# Nanobody replacements against a DUF4440 protein

The target is a DUF4440 domain-containing protein from Pseudohongiella, possibly a single domain of it. Its site combines a helix near the N-terminus with a stretch of strand and neighboring loops.

Target sequence: MFESVVMLEIELHDPSVRRNIARLEELLHDDFIEIGRSGAIYDKQQVMSLLMSAAPVDVVSQDYVEHLAGDDLMLITYRSAHVDSEGVLTNFARRSSLWQQSGSGWRLRFHQGTPTDAFDKNKT

Starting nanobody: EVQLVESGGGQVETGGSLRLSCQASGSISSIKYEAWFRQRPGKEREFVATIHVSTGYTTYGSSVKGRFTISRDNAKSTVYLQMNSLKPEDTAVYYCYAYRIGSYSWGQGTQVTVSS

Predicted structure:
């Protein structure tokens, strides 16, 4: 059964998942590296600590593109923003994630966010 | 266990519209996201759209943005994909997907064929 890395990426945006240490352990590769919007580099334990301690934020994401990068590697790119209490979008970024498949499923190996110009949220 | 059954596929002319439906049954109370994927001939399965069950937030793949709309009838546990301005490259098997934390389910798929 095909497991979707896009849906796993969206899961990591969910505040209840970000406070779930067992689920984060399952979703993040042991060698995970993130480069933040500031240029700072974080490893898996640093990212997990930040997520566990941060105030919850609502994340919206759109414009996903999947690229099969190798036998066990999927690259995805997308745009994201934070939604504040008034529904205003902030923290606009283009994001890239590399997911690596292992014996227990897909794990996030690398993530990078780059600041970008504002865009409108998709509507239903 | 969650079972998903798609319907609404068929043949349509370029520029036409179709609406796909996906009925969920079984242990449905914990579903957080529902989504549509598609598999074009000879290609890998690709993301089309998703909807967050409790908030109604939606996300679309870039190839369908502005043409397709995902929606959900919570009372019927049914998710829809309204497909407008269809193109031959939208020809694919369309799959329904349901996500719960740590678990997921796929439907068996419904064929959509867009003719020139």
């Amino acid at each position: 059964m095909f497991e979707s890395v896009v849906m796993l990426e969206i899961e990591l945006h969910d505040p209840s998942v970000r406070r779930n240490i067992a689920r984060l352990e399952e979703l993040l590769h042991d060698d995970f590296i993130e480069i933040g919007r500031s240029g700072a580099i974080y490893d898996k334990q640093q990212v997990m600590s930040l997520l566990m301690s941060a105030a919850p934020v609502d994340v919206v994401s759109q414009d996903y593109v999947e690229h099969l990068a190798g036998d066990d590697l999927m690259l995805i790119t997308y745009r994201s923003a934070h939604v504040d209490s008034e529904g205003v979008l902030t923290n606009f970024a283009r994001r890239s994630s590399l997911w690596q498949q292992s014996g227990s499923g897909w794990r996030l190996r690398f993530h990078q966010g780059t600041p970008t110009d504002a865009f409108d949220k998709n509507k239903t | 266990e969650v079972q998903l059954v798609e319907s609404g596929g068929g043949q349509v002319e370029t520029g036409g519209s179709l609406r796909l439906s996906c009925q969920a049954s079984g242990s449905i109370s914990s579903i957080k996201y529902e989504a549509w994927f598609r598999q074009r001939p000879g290609k890998e399965r690709e993301f089309v759209a998703t909807i967050h069950v409790s908030t109604g937030y939606t996300t679309y793949g870039s190839s369908v943005k502005g043409r397709f709309t995902i929606s959900r009838d919570n009372a019927k546990s049914t998710v829809y994909l309204q497909m407008n301005s269809l193109k031959p490259e939208d020809t694919a098997v369309y799959y329904c997907y349901a996500y719960r934390i740590g678990s997921y389910s796929w439907g068996q798929g419904t064929q959509v064929t867009v003719s020139s």

Numbering is sequential along each chain, with no antibody scheme applied. Every structure here, and every gain, loss or unchanged result, is computed rather than measured. Replacements are always in the binder, and each trial is compared with the best design so far.

## Trial 1: Tyr104→Ser

Q: Tyr104 in CDR3 rests against the target's Met1 and Glu3. What does serine do here?

A: Predicted affinity is about the same, and the starting design stays. Ser104 has no steady target contact, suggesting that the ring contributes little.

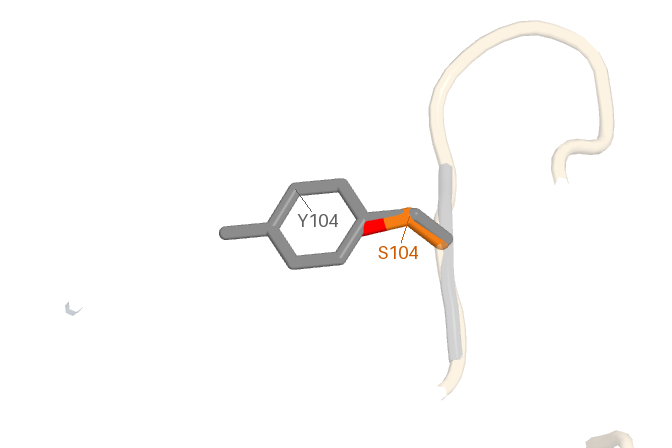
Tyr104→Ser, with the old binder laid onto the new pose, the old side chain gray and the new one orange; target residues, blue in close-ups, are too distant to draw. Throughout, dashed lines are the polar contacts of just the one model drawn; a bond that most other predictions lack is treated as absent in the text.

## Trial 2: Tyr33→His

Q: Tyr33 in CDR1 covers Met7 and Ile10 of the target helix. How does a smaller ring fare?

A: The modelled interaction is essentially unchanged, so Tyr33 stays. Histidine touches the same residues and appears to be an adequate substitute, although binder Thr50 loses target Met7.

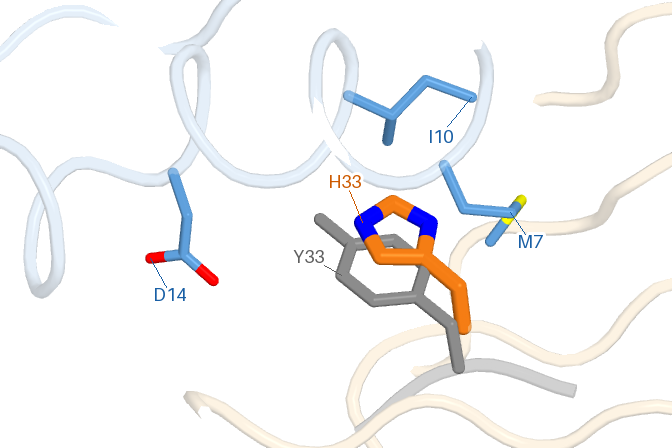
Tyr33→His with target Met7, Ile10 and Asp14.

## Trial 3: Tyr33→Met, Thr59→Arg, Ile101→Leu, Tyr104→Leu

Q: On the target, Tyr33 touches Met7 and Ile10, Ile101 touches Val17, and Tyr104 touches Met1 and Glu3. Thr59 lies along Ser61, Gln62 and Tyr64. What if all four change?

A: The set is computed to be strongly unfavorable and is dropped. No reliable pose emerges, so neither the contacts nor any single replacement can be blamed.

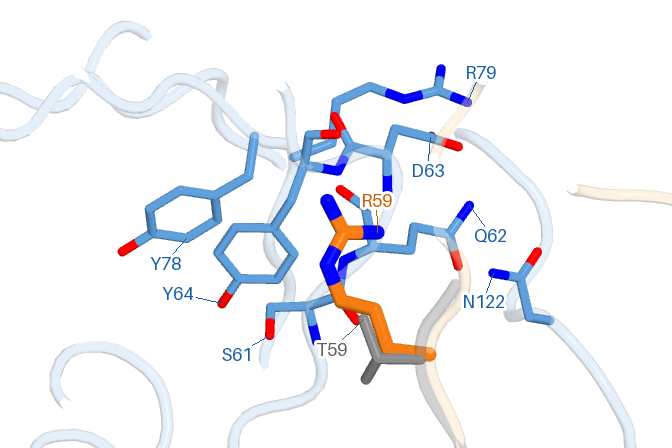
Thr59→Arg, laid onto the earlier design's pose, near target Ser61, Gln62, Asp63 and Tyr64.

## Trial 4: Thr50→Ile

Q: Thr50 in CDR2 touches target Met7. What follows from a larger, nonpolar side chain?

A: Predicted affinity is lower, and threonine stays. The pose is uncertain, so crowding near Met7 is only a possible explanation.

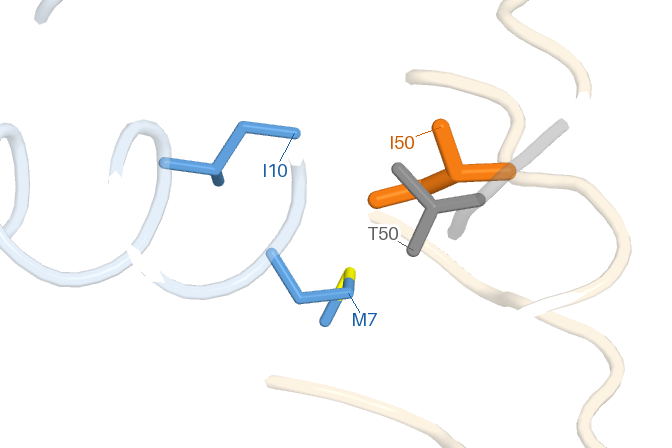
Thr50→Ile with target Met7 and Ile10.

## Trial 5: Thr59→Ile

Q: Thr59 in CDR2 hydrogen-bonds to the backbone of target Ser61 and touches Gln62 and Tyr64. What does isoleucine do?

A: The modelled interface improves greatly, and Ile59 is carried forward. It touches target Ser61 and Tyr64 and reaches Ile10 on the helix. Binder Tyr57 now bonds to the Ser61 backbone, and binder Tyr60 gains a backbone hydrogen bond with target Tyr64. Nonpolar contact and closer strand pairing may both help.

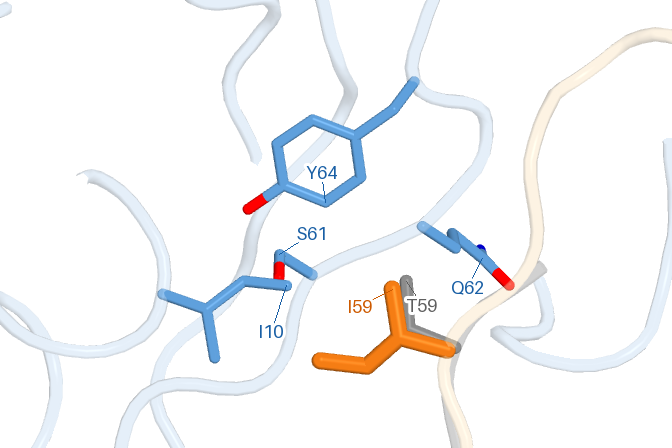
Thr59→Ile with target Ile10, Ser61, Gln62 and Tyr64.

## Trial 6: Tyr33→Gly

Q: What happens without the side chain of Tyr33, which covers target Met7 and Ile10?

A: The modelled interaction gets much weaker, and Tyr33 is retained. Glycine makes no steady contact, and binder Tyr60 and Ser62 lose their backbone bonds to target Tyr64. Covering the helix probably steadies the wider interface.

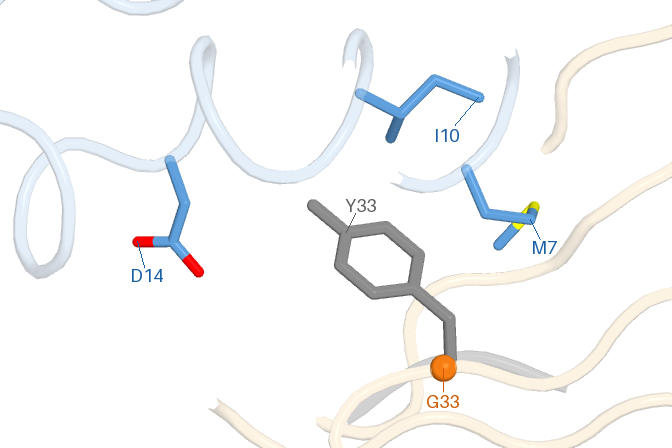
Tyr33→Gly with target Met7, Ile10 and Asp14.

## Trial 7: Tyr104→Arg

Q: Tyr104 now lies against target Phe2 and Glu3. How does a positive charge fare?

A: Predicted affinity is far lower, so tyrosine stays. Arg104 forms a salt bridge with target Glu11 but approaches the like-charged Arg23, while binder Tyr60 loses its backbone bonds to the strand. Since serine is tolerated, the arginine itself is the likely problem.

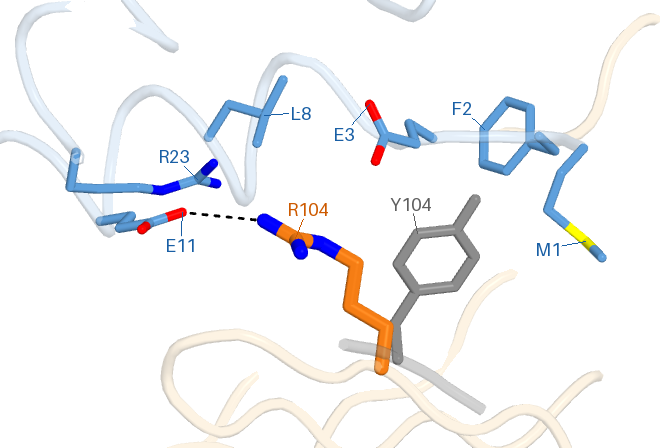
Tyr104→Arg with target Phe2, Glu3, Glu11 and Arg23.

## Trial 8: Ile59→Arg

Q: Ile59 touches target Ile10, Ser61 and Tyr64. What does arginine do in its place?

A: The modelled interface deteriorates, and Ile59 remains. Arginine still touches Ile10 and Tyr64 and adds hydrogen bonds to target Ser61 and the Val59 backbone. These may not repay the cost of confining a long, charged side chain.

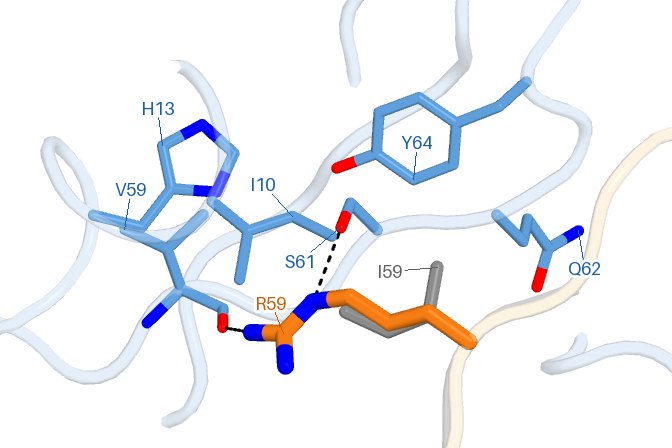
Ile59→Arg with target Ile10, Val59, Ser61 and Tyr64.

## Trial 9: Tyr99→His

Q: Tyr99 in CDR3 touches target Met7 and hydrogen-bonds to Glu11. How does histidine compare?

A: Predicted affinity is higher, and His99 joins the best design so far. It keeps the Met7 contact and the Glu11 bond, while binder Tyr97 gains a bond to the target's Ser4 backbone. The smaller ring may fit the helix better, though binder Ile101 loses target Val17.

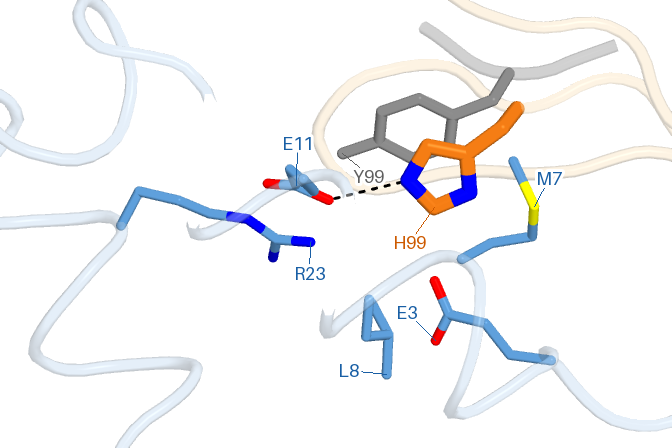
Tyr99→His with target Met7, Leu8 and Glu11.

## Trial 10: Tyr57→Gln

Q: Tyr57 in CDR2 touches target Val60 and Lys121 and bonds to the Ser61 backbone. What does glutamine do?

A: The replacement is computed to be neutral and is not kept. Gln57 only brushes target Val59 and Val60, so the tyrosine's contacts seem dispensable.

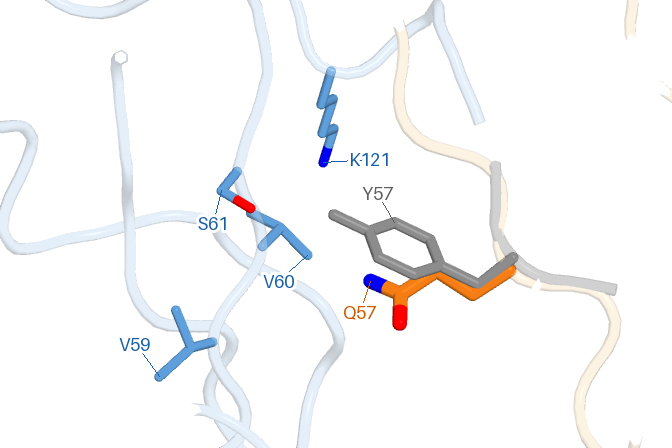
Tyr57→Gln with target Val59, Val60, Ser61 and Lys121.

## Trial 11: Tyr33→Trp, His52→Asn, Ile59→Ser, Tyr104→Asn

Q: On the target, Tyr33 covers Met7 and Ile10, His52 grazes Asp14, Ile59 touches Ile10 and Tyr64, and Tyr104 meets Met1, Phe2 and Glu3. What do these replacements do together?

A: The modelled interaction gets stronger, and all four are carried forward. Trp33 spans target Met7, Ile10, Glu11 and Asp14. Ser59 hydrogen-bonds to Ser61 and touches Tyr64, while Asn52 and Asn104 make little or no contact. Broader helix coverage and the serine's bonds are plausible contributors, but neither is isolated.

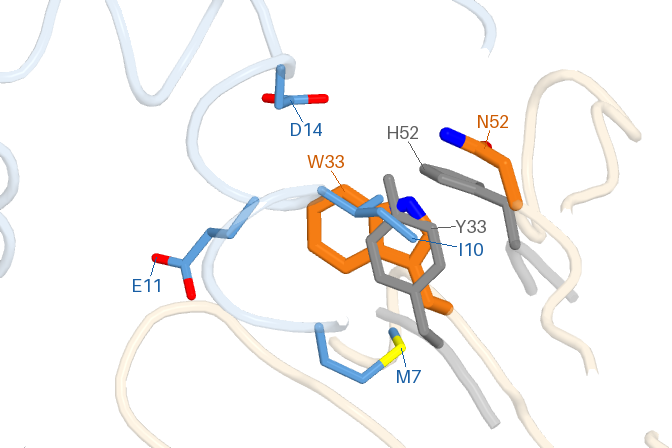
Tyr33→Trp and His52→Asn with target Met7, Ile10, Glu11 and Asp14.

## Trial 12: Trp33→Tyr, Tyr57→Leu, Ser59→Thr, His99→Leu

Q: Trp33 spans the target helix, Tyr57 touches target Asp58 and Val60, and Ser59 and His99 bond to target Ser61 and Glu11, respectively. How does this combination fare?

A: The modelled interface deteriorates sharply, and nothing is kept. Tyr33 bonds to target Asp14 but no longer reaches Glu11, and Leu99 cannot hydrogen-bond to Glu11. Leu57 and Thr59 still touch the strand, yet binder Tyr60 loses its backbone pairing. Any of these changes could contribute.

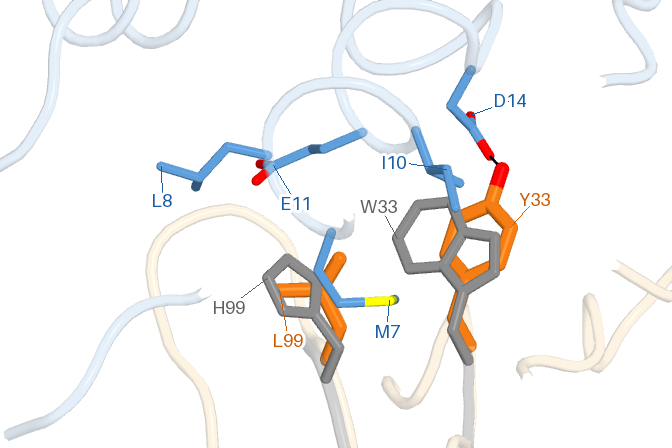
Trp33→Tyr and His99→Leu with target Met7, Ile10, Glu11 and Asp14.

## Trial 13: Tyr57→Thr

Q: Tyr57 leans on target Asp58 and Val60. What if it shrinks to threonine?

A: Predicted affinity holds about level, and Tyr57 stays. Threonine only skims Val60, again suggesting a tolerant position.

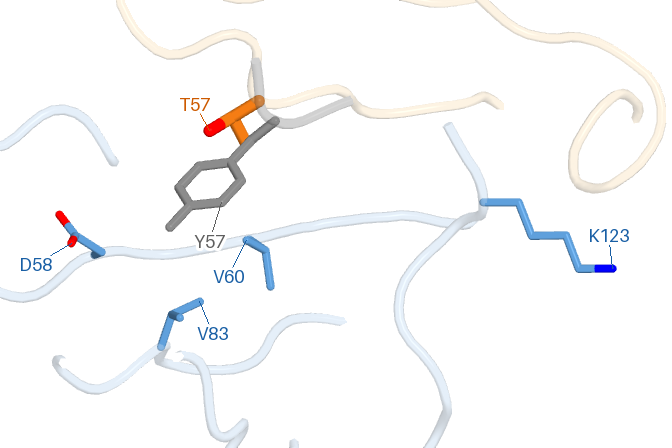
Tyr57→Thr with target Asp58 and Val60.

## Trial 14: Trp33→Arg, Ala35→Phe, Tyr97→Glu, Asn104→Ile

Q: Trp33 and Tyr97 contact target Met7, Ala35 lightly touches it, and Asn104 grazes target Phe2. What comes of replacing them all?

A: Predicted affinity is much lower, and the set is discarded. The complex cannot be modelled with confidence. Charge and bulk around the nonpolar Met7 could be responsible, but that is conjecture.

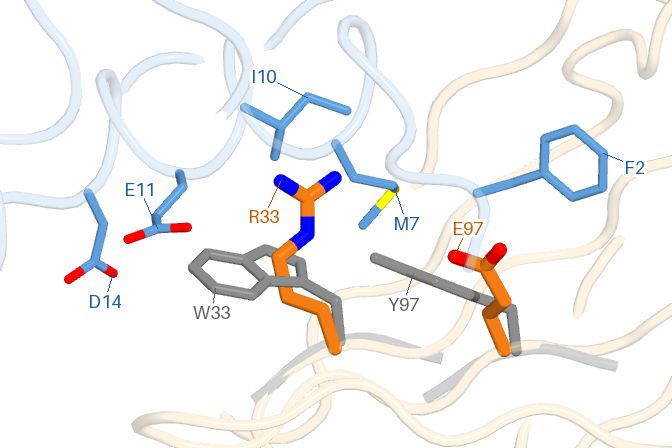
Trp33→Arg and Tyr97→Glu, laid onto the earlier design's pose, with target Phe2, Met7, Ile10 and Asp14.

## Trial 15: Thr58→Asn

Q: Thr58 in CDR2 brushes target Ser61 and the tail from Asn122 to Thr124. What does asparagine do?

A: The modelled interaction is about as strong as before, so Thr58 remains. Asn58 forms hydrogen bonds with target Lys121 and Asn122, which may simply replace bonds to water.

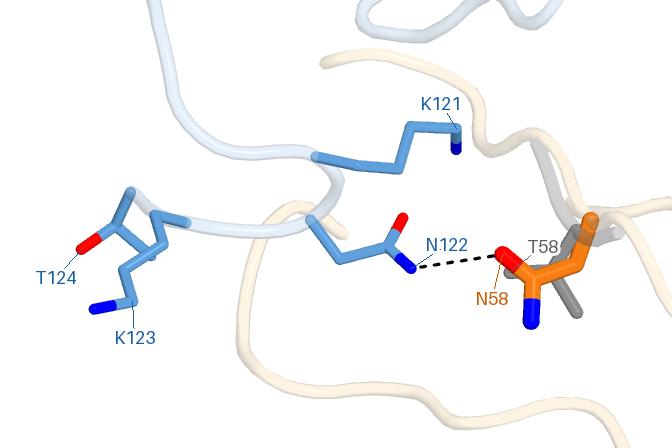
Thr58→Asn with target Lys121, Asn122, Lys123 and Thr124.

## Trial 16: His99→Tyr

Q: His99 touches target Met7 and bonds to Glu11. How does tyrosine fare with Trp33 present?

A: The replacement is computed to be highly unfavorable, and histidine stays. Tyr99 bonds to Glu11 but lacks the Met7 contact, and binder Ile101 loses target Glu11 and Arg23. As in trial 9, the smaller ring seems to fit better.

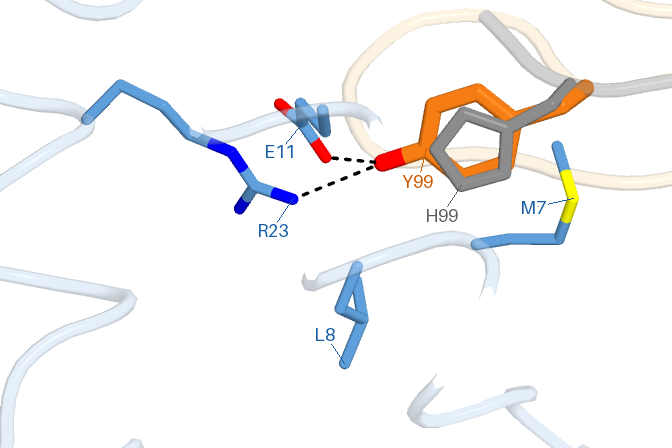
His99→Tyr with target Met7, Leu8, Glu11 and Arg23.

## Trial 17: Trp33→Arg

Q: Trp33 covers target Met7, Ile10, Glu11 and Asp14. What does arginine alone do beside these acidic residues?

A: The modelled interaction gets far weaker, and Trp33 stays. Arg33 touches Met7 and Ile10 and forms a salt bridge with Asp14, but binder Lys32 loses its own bridge to that residue. The likely effect is to swap one bridge for another while giving up a broad ring.

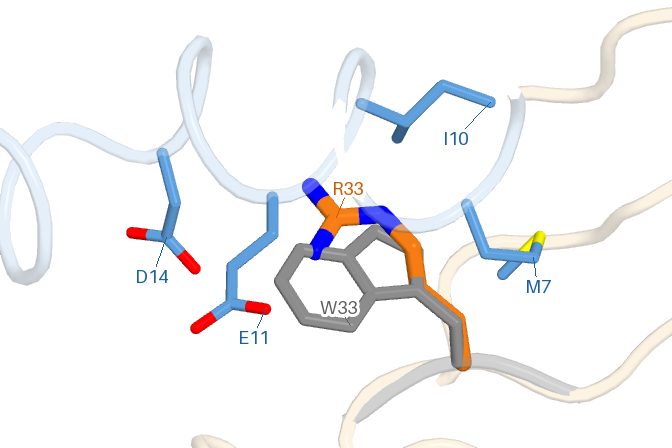
Trp33→Arg with target Met7, Ile10, Glu11 and Asp14.

## Trial 18: Thr50→Val, Gly56→Ser, Ser59→Arg, Asn104→Leu

Q: Thr50 touches target Met7, Gly56 has no steady contact, Ser59 bonds to target Ser61, and Asn104 grazes target Phe2. What is the joint effect?

A: Predicted affinity is lower, and none is adopted. On the target, Val50 keeps Met7, Ser56 stays clear, Arg59 repeats its trial 8 contacts, and Leu104 reaches Met1 and Glu3. Binder Phe47 loses Met7. Arginine is a suspect given its earlier result, but is not isolated here.

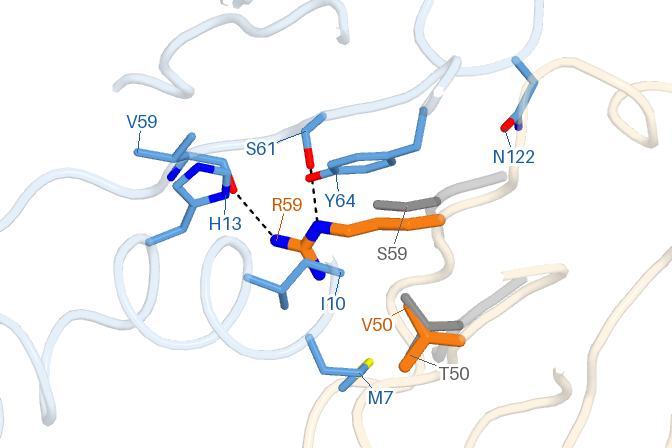
Ser59→Arg and Thr50→Val with target Met7, Ile10, Val59, Ser61 and Tyr64.

## Trial 19: Glu34→Leu, Asn52→Ser, Ser59→Thr, His99→Tyr

Q: Glu34 and Asn52 have no steady contacts, while Ser59 bonds to target Ser61 and His99 to target Glu11. What happens when all are replaced?

A: The modelled interface deteriorates severely, and the set is dropped. Leu34 and Ser52 remain out of contact. Thr59 bonds to the target's Ser61 and Asp63 backbone, but binder Tyr60 loses its pairing. Tyr99 touches Glu11 without a hydrogen bond and, judging by trial 16, could explain much of the loss.

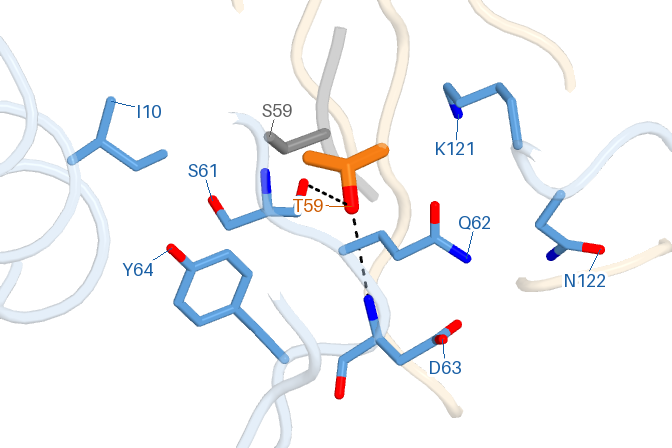
Ser59→Thr with target Ser61, Gln62, Asp63 and Tyr64.

## The overall best design

The design from trial 11 is the overall best, with a confidently modelled interface and far higher predicted affinity than the start. It carries Tyr33→Trp, His52→Asn, Thr59→Ser (by way of isoleucine), Tyr99→His and Tyr104→Asn.

Final sequence: EVQLVESGGGQVETGGSLRLSCQASGSISSIKWEAWFRQRPGKEREFVATINVSTGYTSYGSSVKGRFTISRDNAKSTVYLQMNSLKPEDTAVYYCYAHRIGSNSWGQGTQVTVSS

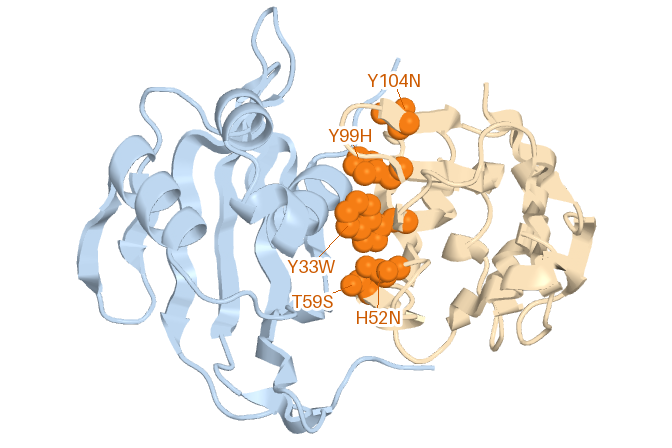
The final complex, with the target pale blue, the binder pale orange and side chains that differ from the start as orange spheres.

## What this target wants from a binder

The predictions favor covering the target helix around Met7 and Ile10. Binder position 33 suits a ring: histidine matches tyrosine, and tryptophan is part of the best combination. Position 99 favors histidine, which touches target Met7 and bonds to Glu11. Binder Phe37, Phe47, Thr50 and Tyr97 also surround Met7, while Lys32 pairs with target Asp14.

Along the target strand, the models favor backbone pairing of binder Tyr60 and Ser62 with Asp63 and Tyr64. Position 59 suits a compact, uncharged side chain, either isoleucine reaching target Ile10 or, within the best combination, serine bonding to Ser61. Threonine does less well than isoleucine.

Binder positions 57 and 58 tolerate the polar replacements tried, and 104 can be small and polar. The predictions argue against arginine at 33, 59 or 104, glycine at 33, tyrosine at 99 and, with a less certain pose, isoleucine at 50. An added salt bridge or hydrogen bond does not by itself raise predicted affinity.